# Fitting a minibinder to an activating protein from Bacteroidales

A surface that mixes oily side chains with charged ones poses an awkward problem: a binder must cover the former without stranding the latter away from water or a partner. The site considered here, on the anaerobic ribonucleoside-triphosphate reductase activating protein from Bacteroidales, presented such a mixture across its strands and loops.

Target sequence, possibly a single domain: MLKYIPSLTDTVIEEIPDRVTLAVEITNCQGNCPGCHSPFLRNDIGEELTPEIVDKLVADNFGITCFLFLGEGNDHDALFRLARHVKTAFPGIETAVYSGRDKVEDDFYDLFDYVKTGPYIESRGPLNKRTTNQRLYYHRQDITPRFWRLDN

Starting minibinder, 90 residues long: MKFKSYLSKKEKEEVLKFLKKYFSDEQAEFLLEATSVLGVLYRNALPQAKNDEQMVQLILQLAKVFIKKYGKYKHDKKIRKYVKIYKELQ

Co-folded model of the target and the binder:
Amino acid sequence: MLKYIPSLTDTVIEEIPDRVTLAVEITNCQGNCPGCHSPFLRNDIGEELTPEIVDKLVADNFGITCFLFLGEGNDHDALFRLARHVKTAFPGIETAVYSGRDKVEDDFYDLFDYVKTGPYIESRGPLNKRTTNQRLYYHRQDITPRFWRLDN
Amino acid sequence: MKFKSYLSKKEKEEVLKFLKKYFSDEQAEFLLEATSVLGVLYRNALPQAKNDEQMVQLILQLAKVFIKKYGKYKHDKKIRKYVKIYKELQ
């Protein structure tokens, strides 16, 4: 199963370009990134994320255009079932996942509209720094430079 | 504080006409600016709104996001006004 933290789940506009995104904080993070800002997410905490809870989250946040799993958790079958549920129940909402791995399995790119890869490395910075090791892919295309635009 | 609009003049007129059906002039001013500043997000979400209730929910979602992004600039008189209006809308 996947677990999430309800109190940290909220709408965001910077994580996924041009989307109002519901960012769902996934627990049981399998990463061990140096300088991790949220090491408490490595623990087995929070509440189970179910299709019924996904439906409630979408209903309570009408107007979102993207559903983001902040972390892949420890159960990829559950992650994929929940992402498929979003796609079938809400065809106007795209799916996204933030992974801490440098590379993810190819089927992530088949399922998710947005895939972010790369552990956080403090000296390299997050997606909005040109030095970042992290990448955001939209339908397999690297769109990370959209965070670095010179036309502000 | 001045904001860049991402809605056309026609789009702003249509949104304002809608807002005047349900909100006071002061509320409509805030909601129009929030929607205009977040016009790309508005346009992307607009097809989901099938009736007036959903349209109101969409606009209030954009207002929430606007306040999350800009509400911290409390030295600005306009921002303080908008934060107050947003609290009254909840």

All structures and binding effects described here were computed, and none was measured. A script chose the swaps, always in the binder, and each trial was built on and compared with the best design so far.

## Trial 1

The swaps were asparagine 44 to glycine, glutamine 48 to valine and alanine 49 to threonine. On binder helix 2, Asn44 and Gln48 had hydrogen-bonded to the target's backbone at Asp18 and Ile64, respectively. Gln48 also rested against target Phe62, which the loop residue Ala49 only grazed.

The combination was predicted to be severely damaging, and the variant could not be placed reliably. Valine's inability to replace the Gln48 hydrogen bond may have contributed, though no swap was isolated.

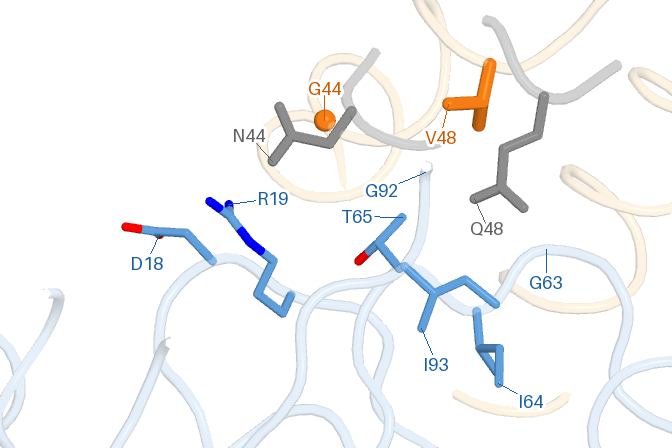
Glutamine 48 to valine and asparagine 44 to glycine, with old side chains gray, new ones orange, and target residues including Asp18 and Ile64 blue. Each close-up shows one of several predicted models, with close polar atoms joined by dashes; the description keeps to bonds found in a majority of the models.

## Trial 2

A single swap, alanine 49 to tyrosine, enlarged the loop residue that had brushed target Phe62. It was predicted to be highly damaging. No dependable complex emerged, perhaps because this corner had too little room for an aromatic ring.

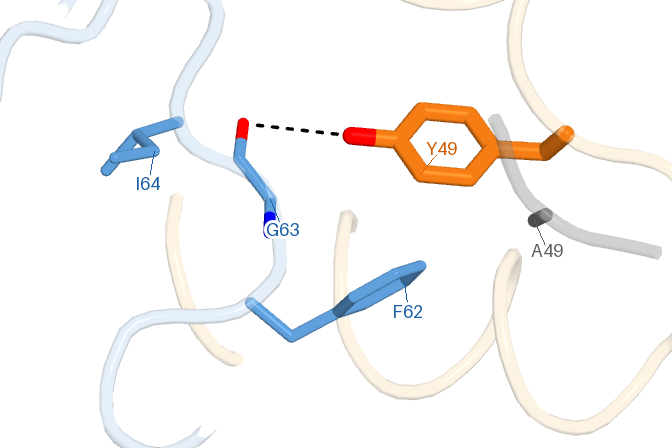
Alanine 49 to tyrosine, with target Phe62, Gly63 and Ile64.

## Trial 3

Asparagine 44 to threonine and glutamine 48 to aspartate replaced the amides bonded to the target's backbone at Asp18 and Ile64. The prediction was strongly damaging, with no trustworthy binding geometry. Aspartate is shorter than glutamine and normally cannot donate a side-chain hydrogen bond, which might explain part of the loss.

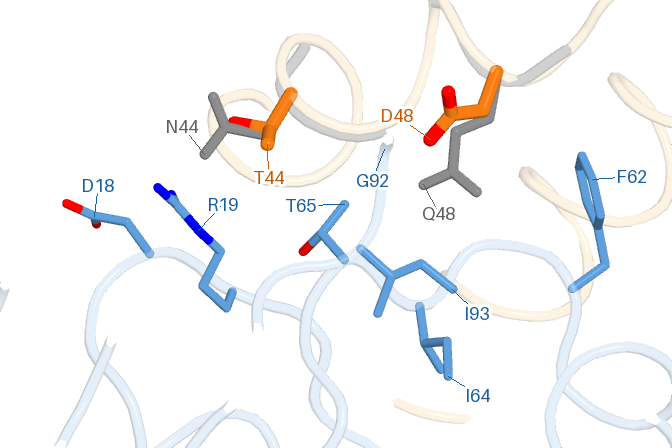
Glutamine 48 to aspartate and asparagine 44 to threonine, overlaid on the earlier pose, with target Asp18, Phe62 and Ile64.

## Trial 4

This trial combined asparagine 44 to aspartate, glutamine 48 to phenylalanine and glutamine 54 to leucine. The same backbone bonds were involved, along with the contact from Gln54, on helix 3, to target Phe62.

Together they were predicted to be very damaging, leaving the binder's position uncertain. Plausible causes included the lost Gln48 amide and repulsion between Asp44 and target Asp18.

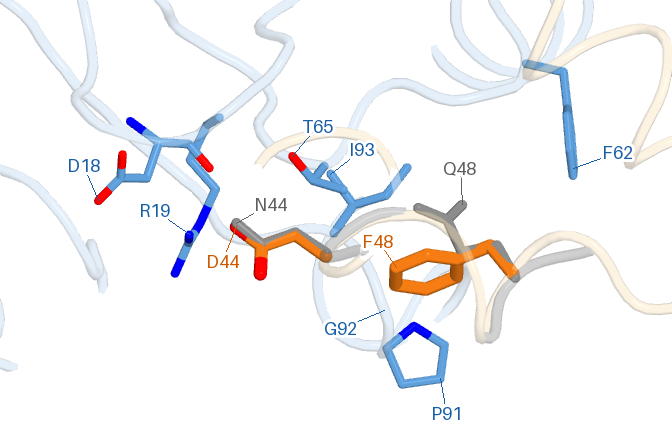
Glutamine 48 to phenylalanine and asparagine 44 to aspartate, overlaid on the earlier pose, with target Asp18, Arg19 and Phe62.

## Trial 5

Helix 3 received glutamine 61 to threonine and lysine 68 to serine. Gln61 had touched target Thr11, while Lys68 had bonded to that residue's backbone and formed a salt bridge with target Asp10.

The pair was predicted to be damaging, so the starting design remained the best design so far. The new contacts were uncertain, but serine probably lacked the charge and reach to stand in for lysine.

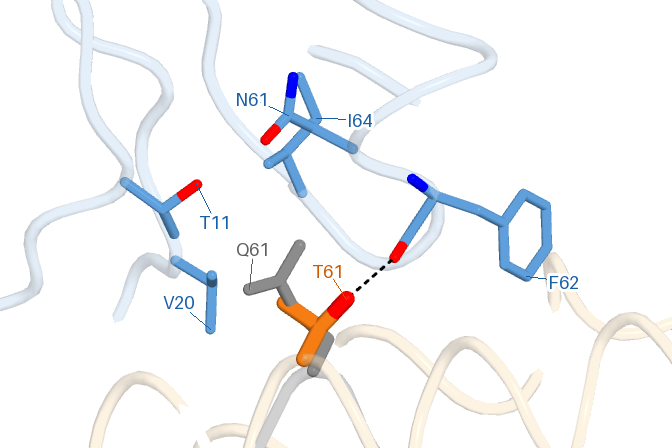
Glutamine 61 to threonine, with target Thr11, Val20 and Phe62.

## Trial 6

Next came asparagine 44 to lysine, alanine 49 to valine and glutamine 54 to aspartate. Asn44 had bonded to the backbone of target Asp18, while Gln54 and, faintly, Ala49 had met target Phe62.

This set was predicted to be strongly advantageous and became the best design so far. Lys44 lay along target Arg19 and Thr65 and formed a salt bridge with target Glu94, despite the arginine's nearby positive charge. Val49 and Asp54 both sat against target Phe62. Elsewhere, Gln61 and Val65 reached target Val20 and Lys64 bonded to target Thr11, while Leu41 lost target Ile13 and Lys69 lost its bridge to target Glu14. Lysine's reach and valine's snugger fit may both have helped, but their shares could not be separated.

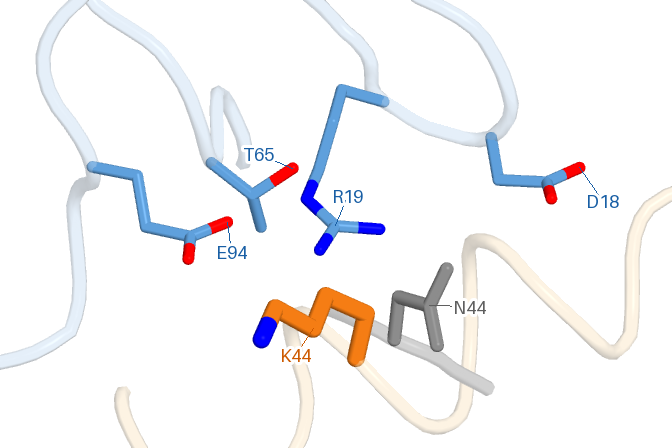
Asparagine 44 to lysine, with target Asp18, Arg19, Thr65 and Glu94.

## Trial 7

Aspartate 54 to valine and leucine 58 to phenylalanine altered helix 3 residues that bordered target Phe62. The change was predicted to be severely damaging and gave no credible arrangement. The new ring may have crowded the target's, or position 54 may have needed a polar side chain.

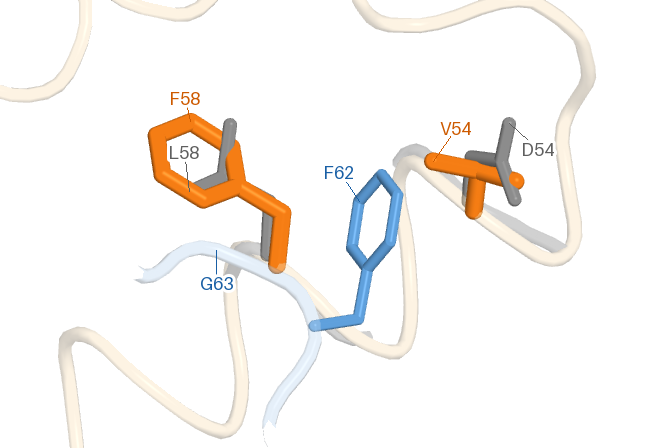
Leucine 58 to phenylalanine and aspartate 54 to valine, overlaid on the earlier pose, with target Phe62.

## Trial 8

The swaps were leucine 41 to proline, valine 49 to alanine and glutamine 61 to asparagine. Leu41 had covered target Asp18, Arg19 and Val20, and Val49 had met target Phe62. Gln61 had touched target Val20 and Gly63 and bonded to the backbone of target Phe62.

A highly damaging effect was predicted, without a settled pose. Proline likely disturbed helix 2, although shortening the other side chains could also have mattered.

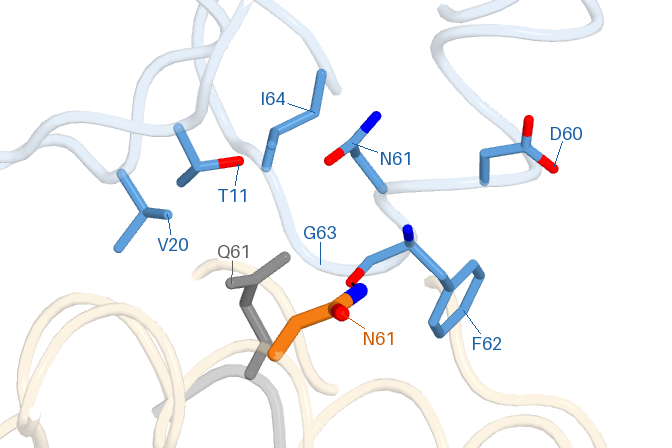
Glutamine 61 to asparagine, with target Val20, Phe62 and Gly63.

## Trial 9

Leucine 41 to serine and glutamine 61 to asparagine changed residues that had both touched target Val20. The pair was predicted to be very damaging. No reliable interface was found, possibly because the shorter side chains fell short of the target.

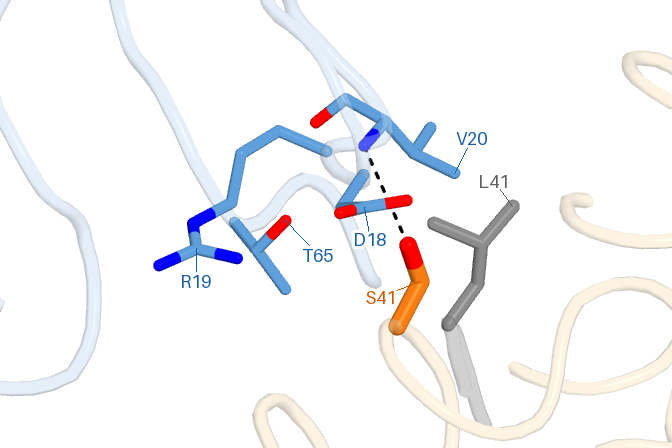
Leucine 41 to serine, with target Asp18, Arg19 and Val20.

## Trial 10

Leucine 41 to tryptophan, alone, enlarged the side chain facing target Asp18, Arg19 and Val20. It was predicted to be severely damaging. The binder had no clear placement, suggesting that the rigid indole was too bulky for this target loop.

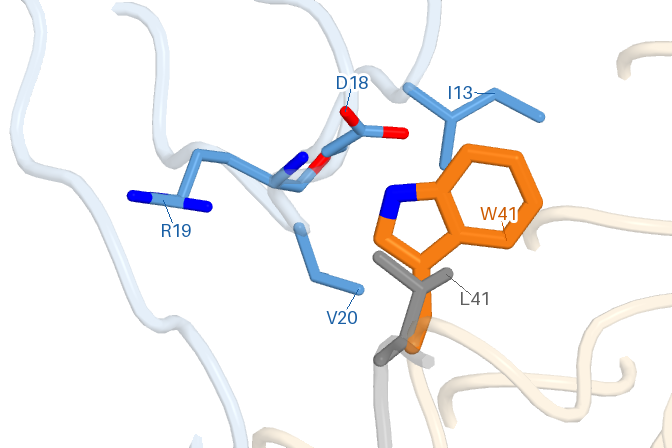
Leucine 41 to tryptophan, with target Ile13, Asp18, Arg19 and Val20.

## Trial 11

This trial joined lysine 44 to arginine, alanine 45 to tyrosine and leucine 58 to isoleucine. Lys44 had engaged target Arg19, Thr65 and Glu94, Ala45 had skimmed target Gly63 and Thr65, and Leu58 had adjoined target Phe62.

The outcome was predicted to be strongly damaging, with the geometry unresolved. Crowding by Tyr45 was a reasonable suspect, but the more conservative swaps could not be cleared.

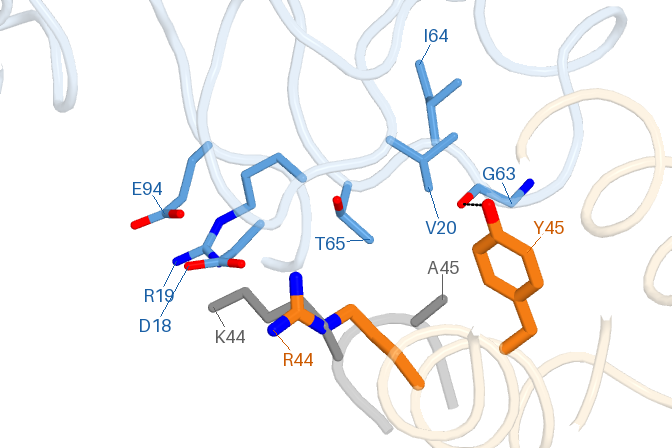
Lysine 44 to arginine and alanine 45 to tyrosine, with target Arg19, Gly63, Thr65 and Glu94.

## Trial 12

Glutamate 53 to lysine accompanied glutamine 61 to leucine. Glu53 had made no lasting target contact, whereas Gln61 had met target Val20, Gly63 and the Phe62 backbone.

The pair was predicted to be advantageous, and both swaps were carried forward. Leu61 gave up the hydrogen bond and nestled among target Val20, Gly63 and Ile64. Gln48 gained contact with target Gly92, and Lys64 lost its bond to target Thr11. Leucine probably suited this nonpolar patch, although Lys53, still without a steady partner, might have contributed through charge.

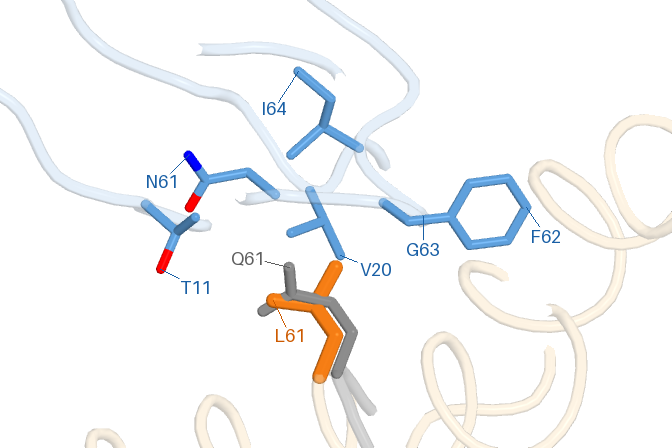
Glutamine 61 to leucine, with target Val20, Gly63 and Ile64.

## Trial 13

The swaps were leucine 41 to glutamine and valine 49 to tryptophan. Leu41 had lain across target Asp18, Arg19 and Val20, and Val49 against target Phe62.

Predicted to be damaging, the pair was dropped. Gln41 kept leucine's partners, but Trp49 found no steady contact. Ala45 lost target Gly63, while Val65 gained target Thr11. The lost contact at position 49 seemed the likelier cause.

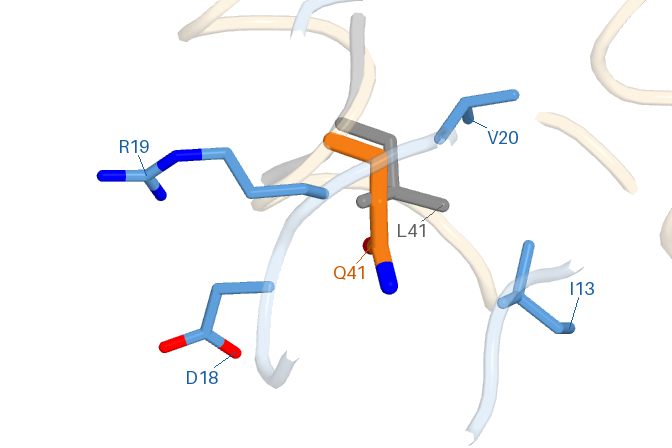
Leucine 41 to glutamine, with target Ile13, Asp18, Arg19 and Val20.

## Trial 14

Aspartate 54 to tryptophan replaced a small, charged neighbour of target Phe62. This was predicted to be highly damaging, and no convincing complex formed. Like the variants carrying leucine or valine here, it suggested that position 54 suited polar side chains, though bulk alone could explain this result.

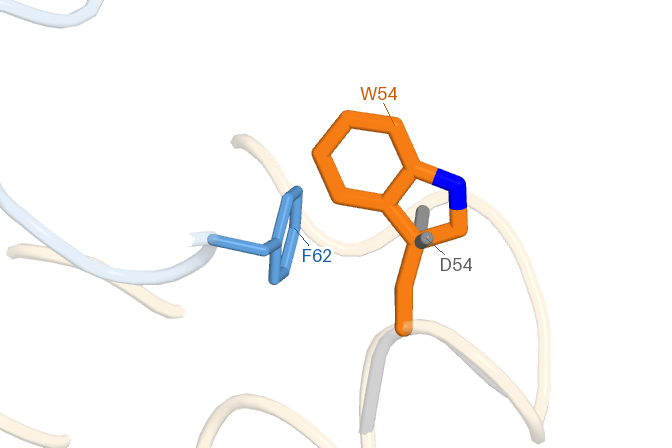
Aspartate 54 to tryptophan, overlaid on the earlier pose, with target Phe62.

## Trial 15

Leucine 41 to glutamine was made alone, at the position covering target Asp18, Arg19 and Val20. It was predicted to be strongly advantageous and was kept.

Gln41 touched the same residues, and Gln48 lost target Gly92, so the contacts did not explain the gain. A polar side chain of similar size may have sat more comfortably beside the charged loop. The result also implicated Trp49 in the loss in trial 13.

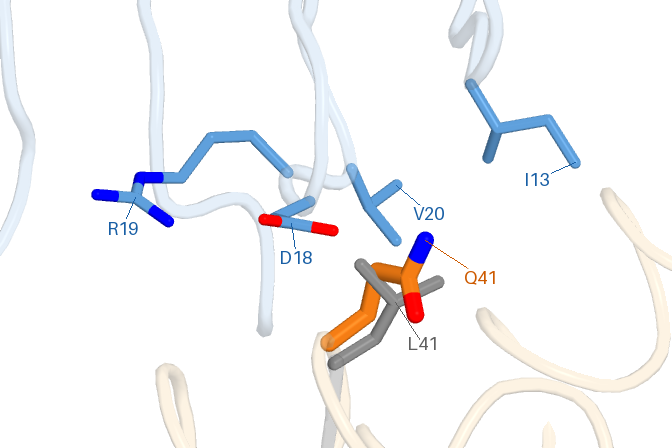
Leucine 41 to glutamine, with target Ile13, Asp18, Arg19 and Val20.

## The resulting design

The best design overall came from trial 15 and carried Gln41, Lys44, Val49, Lys53, Asp54 and Leu61. Together these swaps were predicted to be strongly advantageous over the start, with a confidently modelled interface.

Final sequence: MKFKSYLSKKEKEEVLKFLKKYFSDEQAEFLLEATSVLGVQYRKALPQVKNDKDMVQLILLLAKVFIKKYGKYKHDKKIRKYVKIYKELQ

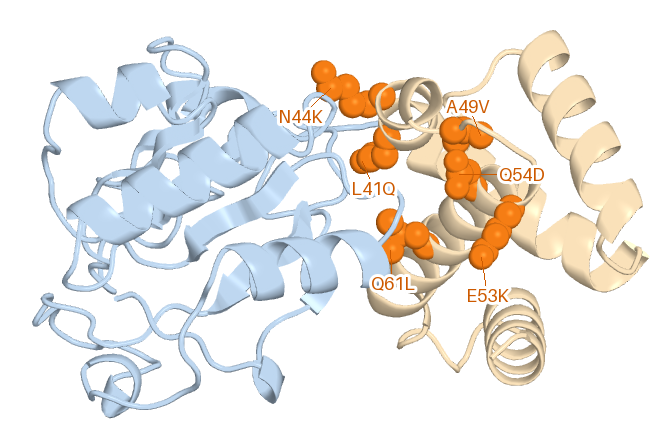
The whole final complex, with the target pale blue, the binder pale orange, and side chains that differ from the start as orange spheres.

## What this target wanted

The predictions favored surrounding target Phe62 with modestly sized side chains: Gln48, Val49, Asp54 and Gln57. Gln48 also bonded to the backbone of target Ile64, and every variant replacing it fared much worse, though it was never changed alone. Nonpolar Leu61 and Val65 suited the patch around target Val20.

Along the target's charged Asp18 and Arg19, the predictions favored a medium-sized polar residue at binder position 41, the only gain traced to a single swap. Long, flexible Lys44 fitted there too, although its bridge to target Glu94 was absent from the final model. In that model, Lys64 and Lys68 paired with target Asp10, and Lys69 again paired with target Glu14.

The clearest things to avoid were large aromatic side chains at binder positions 41, 49 and 54. Shortened side chains at 41 and 61, and rings at 45 and 58, were also disfavored, but were tested only alongside other swaps.